# Mutating a nanobody against a BrnT family toxin

Target, a BrnT family toxin from Gemmatimonadota: MAILPDYFPDLEGFQWDAGNQAKNWDGHQVASGEIEQSFFNRPVIVAADRKHSRVEARHYLLGRSNEGRELTITFTIRGRLIRPIMARPMSRRERREYAQRKAVEAEGT

Starting nanobody (VHH): QVQLQESGGGLVQAGGSLRLSCAASGSIPGLNLMGWYRQAPGKQRELVAAILGAGLKHYANSVKGRFTISRDNAANTVYLQMNSLKPEDTAVYYCNVLQLDLRASNEDYWGQGTQVTVSS

Co-folded model of the target and the binder:
């Protein structure tokens, strides 16, 4: 019994506008490019953000930029677009979890 | 329990083209990052190209403009069109599906690999 859909619709891109672009840069100096890169650089961990999902389903992603910056990204899906809501450096706990996933993936290659 | 079947590898002269296919069996629910990785002897496996959903594509800098990733969701298949091949592209190419389960866990599936050899 899924609280969230089992899969996303066919996604076309990212949704950026004045409401979300400057916020991530000003608060944590995370560029929109770094956020987008994080969806493609392994490892990637995605989970539901149940704490903030009452009105609109929210998700978080642990990933990294092309230059290796380890980021936590909160996002939602609007139509066929990924809409980032917030991005910040990973916490110590998140970095530990992410490092464990990196070690597992390195052994599997 | 997804199984991946790669095809399309082989020997080709520099400047030539190959098309790799990866057919996935079974259901792949959730957010799916599908793609191709390659590993040359003595090197770490590296990302070549990935596709998220039907239209979000990402390429390694070394293949941009030469390789194209695409996906046929109805056939559960991902493709890699490789044009203008160079000897440096010689590697074992692996299909990967990372199923991003939004509820708890991520499932990671790899093919067995297909050899691409580019002769000069």

The target site spans loop residues between D6 and F14, helical Q37, F39 and F40, the following N41, R42 and V44, strand residues V46 to A48, and neighbors such as H59 and N66. Numbering is sequential along each chain, not by an antibody scheme.

All structures and binding effects here are computed, not measured. Each candidate is compared with the parent, the best design so far. The first parent has no reliably modelled pose.

## P29G/L102V

Binder P29 in CDR1 and L102 in CDR3 have no assignable contacts. With both mutated, predicted binding is on par with the parent, which stays. Trading a rigid proline for glycine and shortening the leucine leaves the pose unresolved.

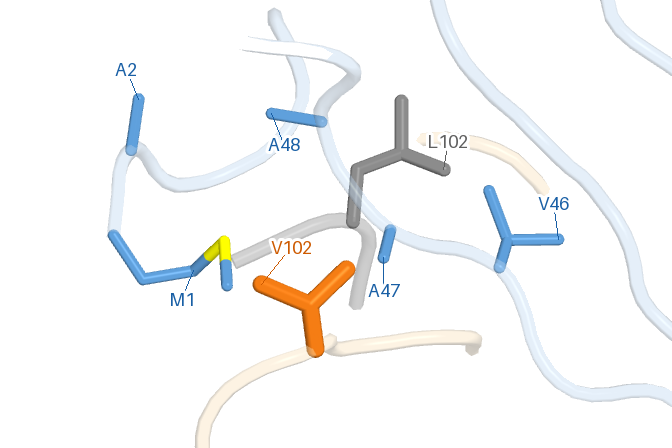
L102V near target M1, A2 and V46 to A48, with the old binder overlaid on the new pose, the old side chain gray, the new orange and target residues blue. Only one of the repeated predictions is pictured each time, with dashes for its possible hydrogen bonds; some don't hold up in repeat predictions, and the text doesn't count them.

## G30S/A50D

These mutations add a hydroxyl to CDR1 and a charge to CDR2, at positions with no known partners. The short version: likely worse binding. The pose remains uncertain, so contacts cannot explain the loss.

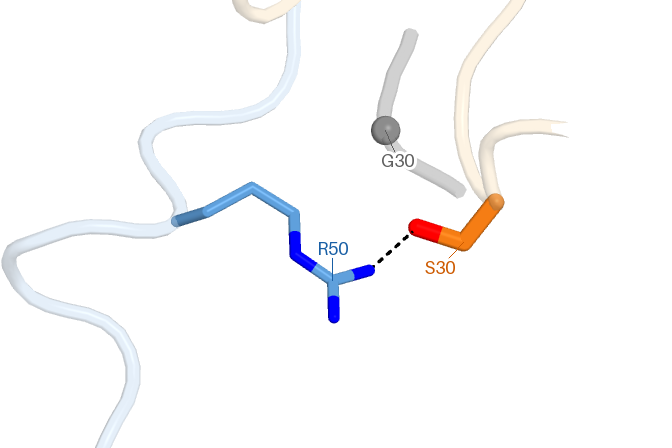
G30S near target R50, with the old binder overlaid on the new pose.

## G30S/L98R

The same serine is paired with an arginine in CDR3, again without parent contacts to consult. Swap these in and the nanobody is predicted to bind more weakly, still with no settled pose. G30S is common to both losses but is never tested alone.

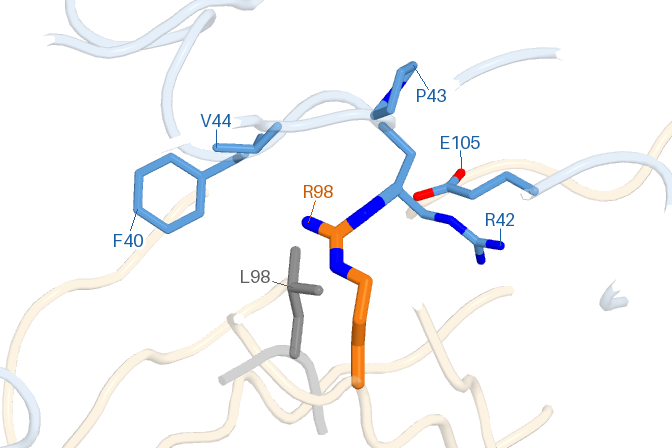
L98R with target F40, R42, P43 and V44.

## L31F/D101Y

Aromatic rings replace binder L31 in CDR1 and D101 in CDR3, neither of which has defined contacts. Predicted affinity is higher, and this candidate becomes the parent.

A credible pose appears, with binder F31 against target L11 and binder Y101 against target A2 and L4. The rings plausibly anchor both loops on nonpolar surface, though their contributions cannot be separated.

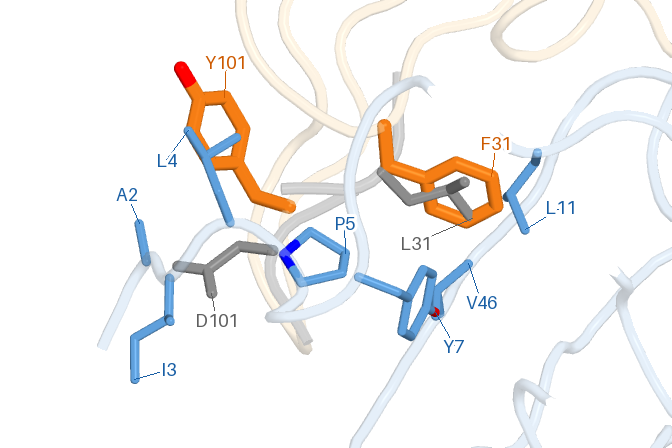
L31F/D101Y with target A2, L4, Y7 and L11.

## F31R/R103I

Binder F31 rests on target L11, and binder R103 shares a backbone hydrogen bond with target V46. The computed result of mutating both is a large loss, and the pose is no longer dependable. Isoleucine can still make backbone bonds, so a charge beside L11 is the more obvious suspect.

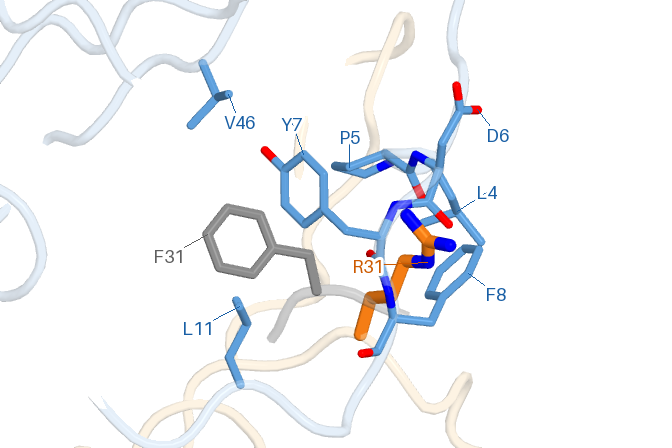
F31R overlaid on the parent's pose, near target Y7, F8, L11 and V46.

## G53I/H58W

In CDR2, G53 grazes target P9 and L11, while H58 lies against target Q37 and F40. The short version: likely much worse binding. No clear pose survives. Both replacements add bulk, which this part of the interface may be unable to accommodate.

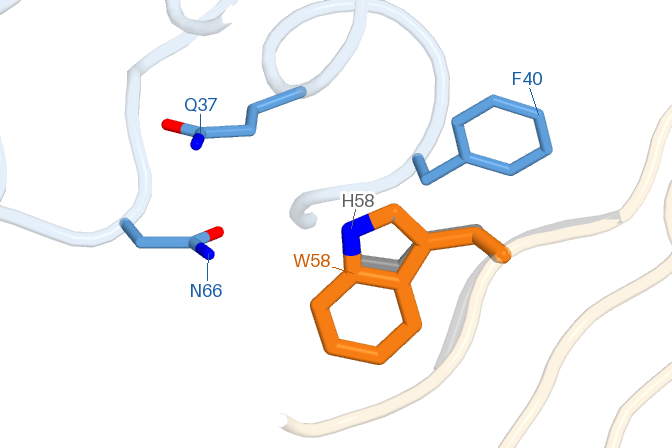
H58W with target Q37, F40 and N66.

## L56A/R103N

Binder L56 contacts target E12, G13, F14 and F40, and binder R103 has its backbone bond to target V46. Swap in the smaller residues and the modelled binder is much stronger. It becomes the parent.

The pose shifts. Binder A56 touches target F14 and pairs backbones with E12, while binder N103 has no persistent partner. Binder G30 gains hydrogen bonds to target D10 and L11, and binder F31 reaches target F39. Some contacts go, including binder Y101 on target A2. Less bulk may let the loops seat better, but either mutation could be responsible.

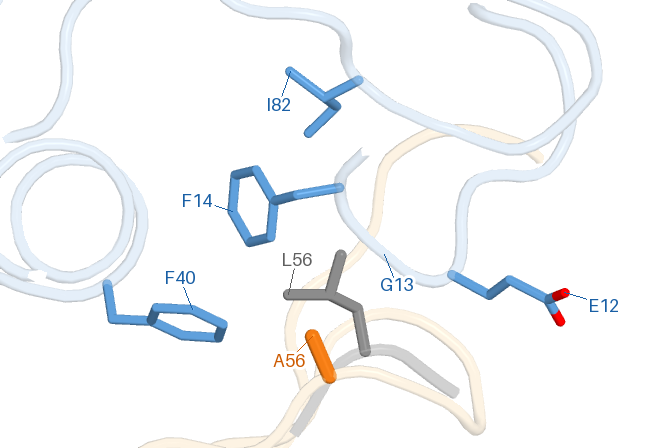
L56A with target E12, G13, F14 and F40.

## N96V/L98Q

Both CDR3 residues engage target R42, N96 by a hydrogen bond and L98 by packing. Predicted affinity for the double mutant is far lower, with no trustworthy pose. Arginine offers a polar tip and a nonpolar stem, and these mutations probably mismatch both.

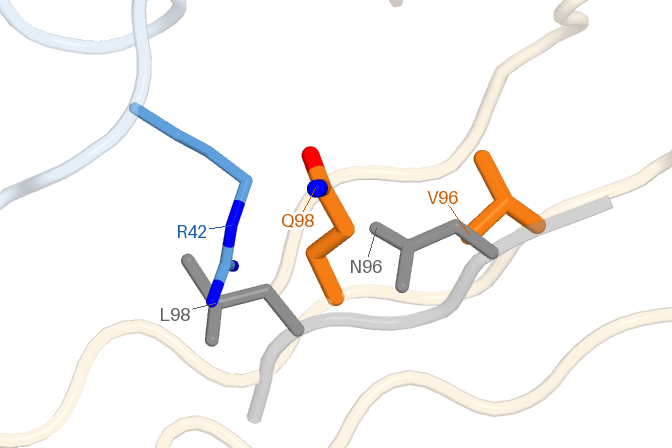
N96V/L98Q with target R42.

## H58N

Binder H58 sits on target Q37 and F40 and hydrogen-bonds to target N66. For this single mutation, the computed result is a gain, and it is carried forward.

Asparagine keeps the F40 contact and the N66 bond, and the backbone of binder Y59 now also bonds to N66. A smaller polar side chain seems to let CDR2 approach more closely.

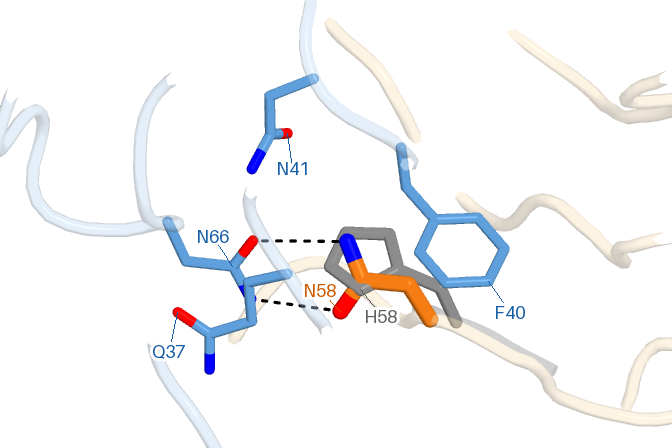
H58N with target Q37, F40, N41 and N66.

## L100I/L102V

In CDR3, L100 touches target V44. Binder L102 contacts target D6, F8, A47 and H59, with a backbone bond to D6. The short version: likely better binding, so both mutations enter the parent.

Binder I100 now covers V44 and V46, and V102 adds target A48 while losing the D6 bond. Beta-branched residues favor extended backbones, which may suit lying along the target strand. L102V earlier accompanied no change, but with a different partner mutation and no defined pose.

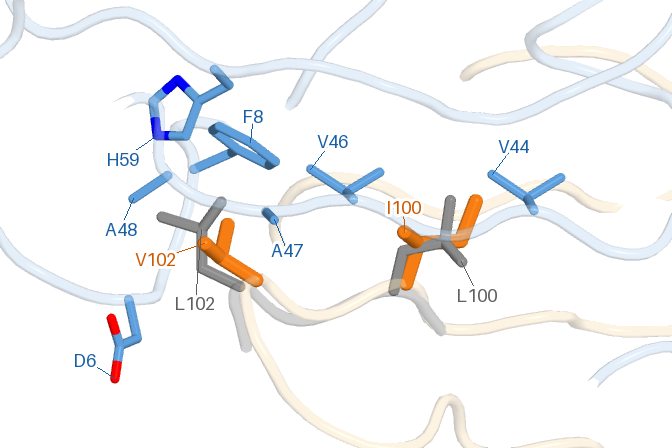
L100I/L102V with target D6, F8, V44, V46 to A48 and H59.

## F31Q/K57I

Binder F31 nestles among target F8, L11 and F39, whereas binder K57 only brushes target F40. Swap in glutamine and isoleucine and the nanobody is expected to bind much more weakly.

Q31 retains only F8, I57 stays marginal, and binder G30 loses both hydrogen bonds. As with arginine, a polar residue at 31 appears ill suited to this hydrophobic patch.

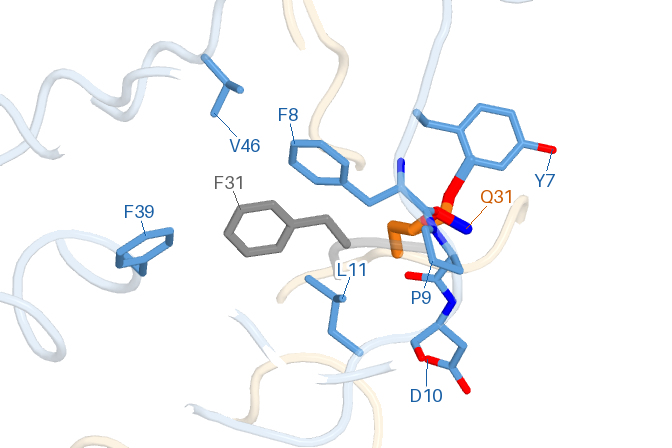
F31Q with target F8, L11, F39 and their neighbors.

## A56G/I100L

Binder A56 touches target F14 and bonds to the E12 backbone, while binder I100 spans target V44 and V46. With glycine and the original leucine, predicted affinity is far lower.

The E12 bond persists, but the F14 and V46 contacts vanish, as do binder G30's bonds. Position 56 may need a methyl group, small enough to fit yet able to pack, although the reversion at 100 could share the blame.

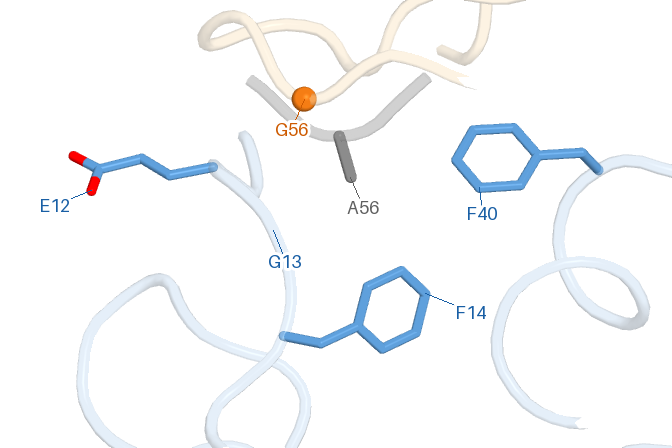
A56G with target E12, G13, F14 and F40.

## N58L/L98D

Binder N58 bonds to target N66 and, in the current parent, touches Q37 and F40. Binder L98 leans on target R42. The computed result is a large loss, and the pose becomes uncertain.

Leucine cannot supply the side-chain bond to N66. Aspartate might attract R42, but it gives up the nonpolar packing that L98 provides.

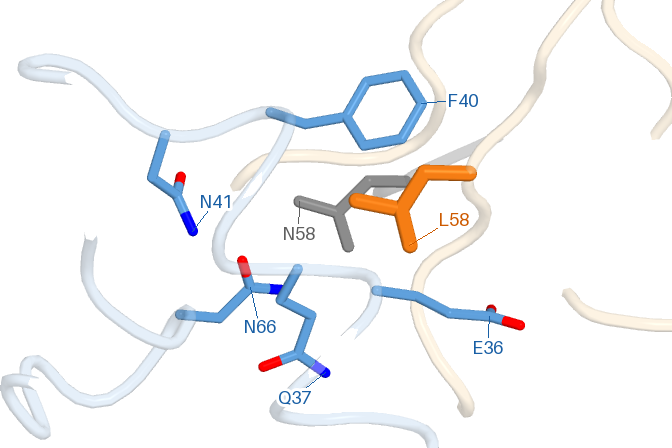
N58L with target Q37, F40, N41 and N66.

## G30N/G55A

Binder G30 bonds through its backbone to target D10 and L11, and binder G55 skims target E12. The short version: likely much worse binding.

N30 bonds to the target F8 backbone and contacts F8 to D10, while A55 meets E12. However, G30's bonds are gone, binder F31 leaves target F39, and binder L52 leaves L11 and E12. The added side chains probably displace the loops, so new contacts come at the expense of old ones.

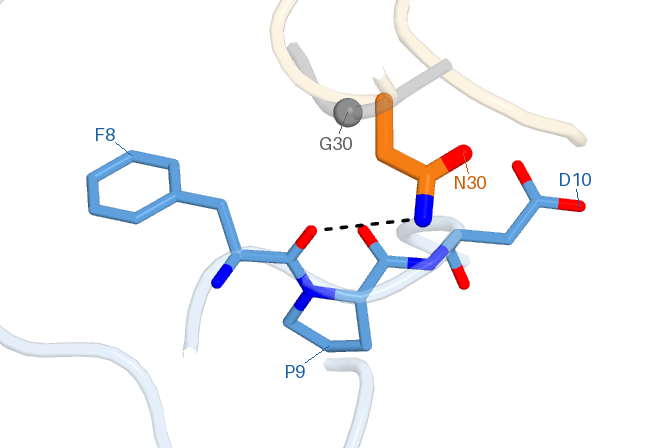
G30N with target F8, P9 and D10.

## G30T/L98P

Here the mutations replace binder G30, bonded to target D10 and L11, and binder L98, packed against target R42. Swap them in and the modelled binder is much weaker.

T30 makes only glancing contacts. P98 still touches R42, but binder Y37 and N96 lose their hydrogen bonds to it. Threonine may crowd the target loop, and proline may distort the base of CDR3.

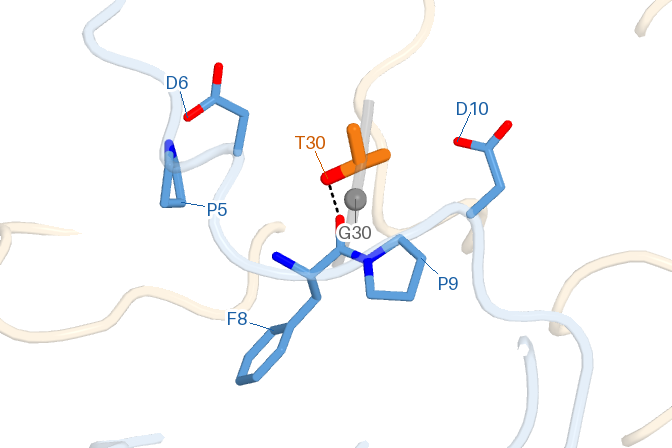
G30T with target D6, F8, P9 and D10.

## L52M/N106D

Binder L52 in CDR2 contacts target L11, E12, G13 and F40, and binder N106 in CDR3 bonds to the target V44 backbone. Predicted affinity for the mutant is similar, so the parent stays.

M52 keeps L11, E12 and F40 and reaches target F14 and I82, while D106 loses the bond. Binder G30's bonds give way to new backbone pairings from binder F31 and G53. These gains and losses may simply cancel.

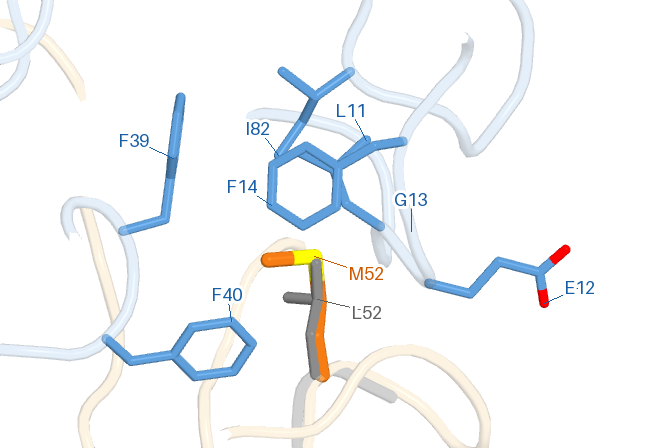
L52M with target L11, E12, F14, F40 and I82.

## L52K/N58L

Binder L52 lies between target L11 and F40, and binder N58 bonds to target N66. The computed result is a large loss, with no convincing pose. Lysine brings charge to a largely nonpolar spot, and leucine again removes the polar group facing N66. Either could be enough.

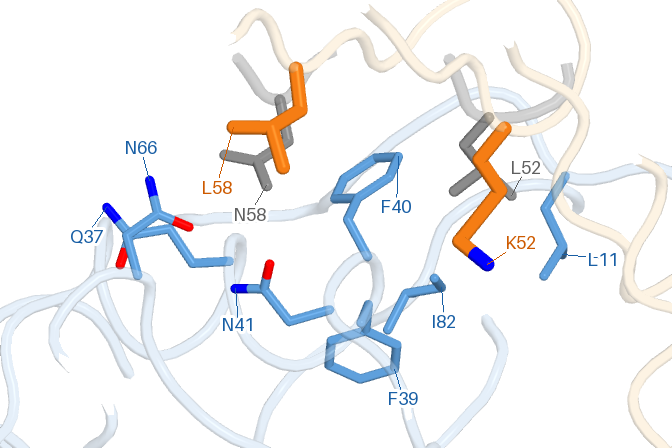
L52K/N58L with target L11, Q37, F40 and N66.

## L52R/N103D

Binder L52 packs on target L11 to G13 and F40. In this parent, binder N103 touches target A47 and bonds to the backbones of V46 and A48. The short version: likely much worse binding.

D103 preserves those contacts and adds a salt bridge to target R50. R52 keeps F40 and bonds to the F39 backbone, but abandons L11 to G13. Binder G30's bonds and the bond from binder Y37 to target R42 also go. Charge at 52 is the likelier cause, consistent with the lysine candidate.

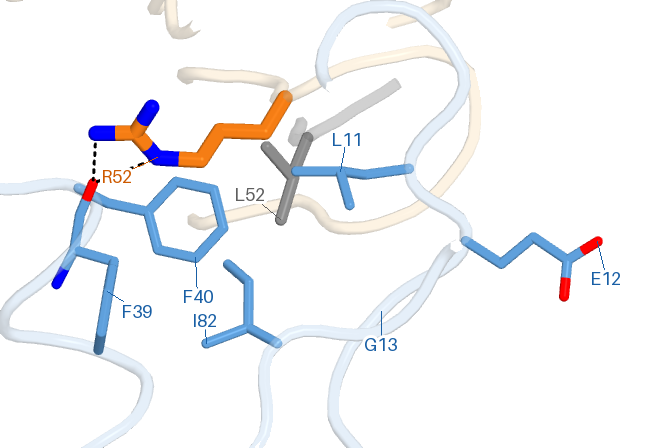
L52R with target L11, E12, G13, F39 and F40.

## The best design and what the target wants

The best design carries L31F/L56A/H58N/L100I/D101Y/L102V/R103N: QVQLQESGGGLVQAGGSLRLSCAASGSIPGFNLMGWYRQAPGKQRELVAAILGAGAKNYANSVKGRFTISRDNAANTVYLQMNSLKPEDTAVYYCNVLQIYVNASNEDYWGQGTQVTVSS

It is predicted to bind far better than the start, with a confidently modelled interface.

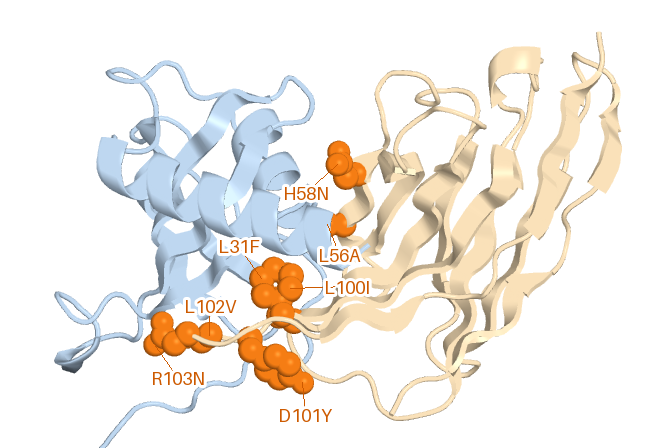
The final complex, with the target pale blue, the binder pale orange and the side chains that differ from the start as orange spheres.

The predictions favor hydrophobic side chains on the target's nonpolar patches. Binder F31 covers target F8, L11 and F39, while binder L33, A50 and L52 surround target F40. Methionine appears tolerable at 52. In CDR3, beta-branched I100 and V102 fit along target V44 to A48, with N103 and N106 bonding to the backbone there. Binder Y101 arrived with the first defined pose but has no clear final contact.

Where the chains come close, the models favor small residues: glycine at binder 30, alanine at 56, and asparagine at 58 facing target N66. Target R42 takes both kinds of chemistry, with hydrogen bonds from binder Y37 and N96, a salt bridge from D108, and packing from L98 and W110.

The changes to avoid, on these predictions, are polar or charged residues at binder 31, positive charge at 52, large residues at 58, side chains on the glycines at 30, 53 and 55, and replacement of N96 or L98. Most of that evidence comes from paired mutations, so each individual assignment remains an inference.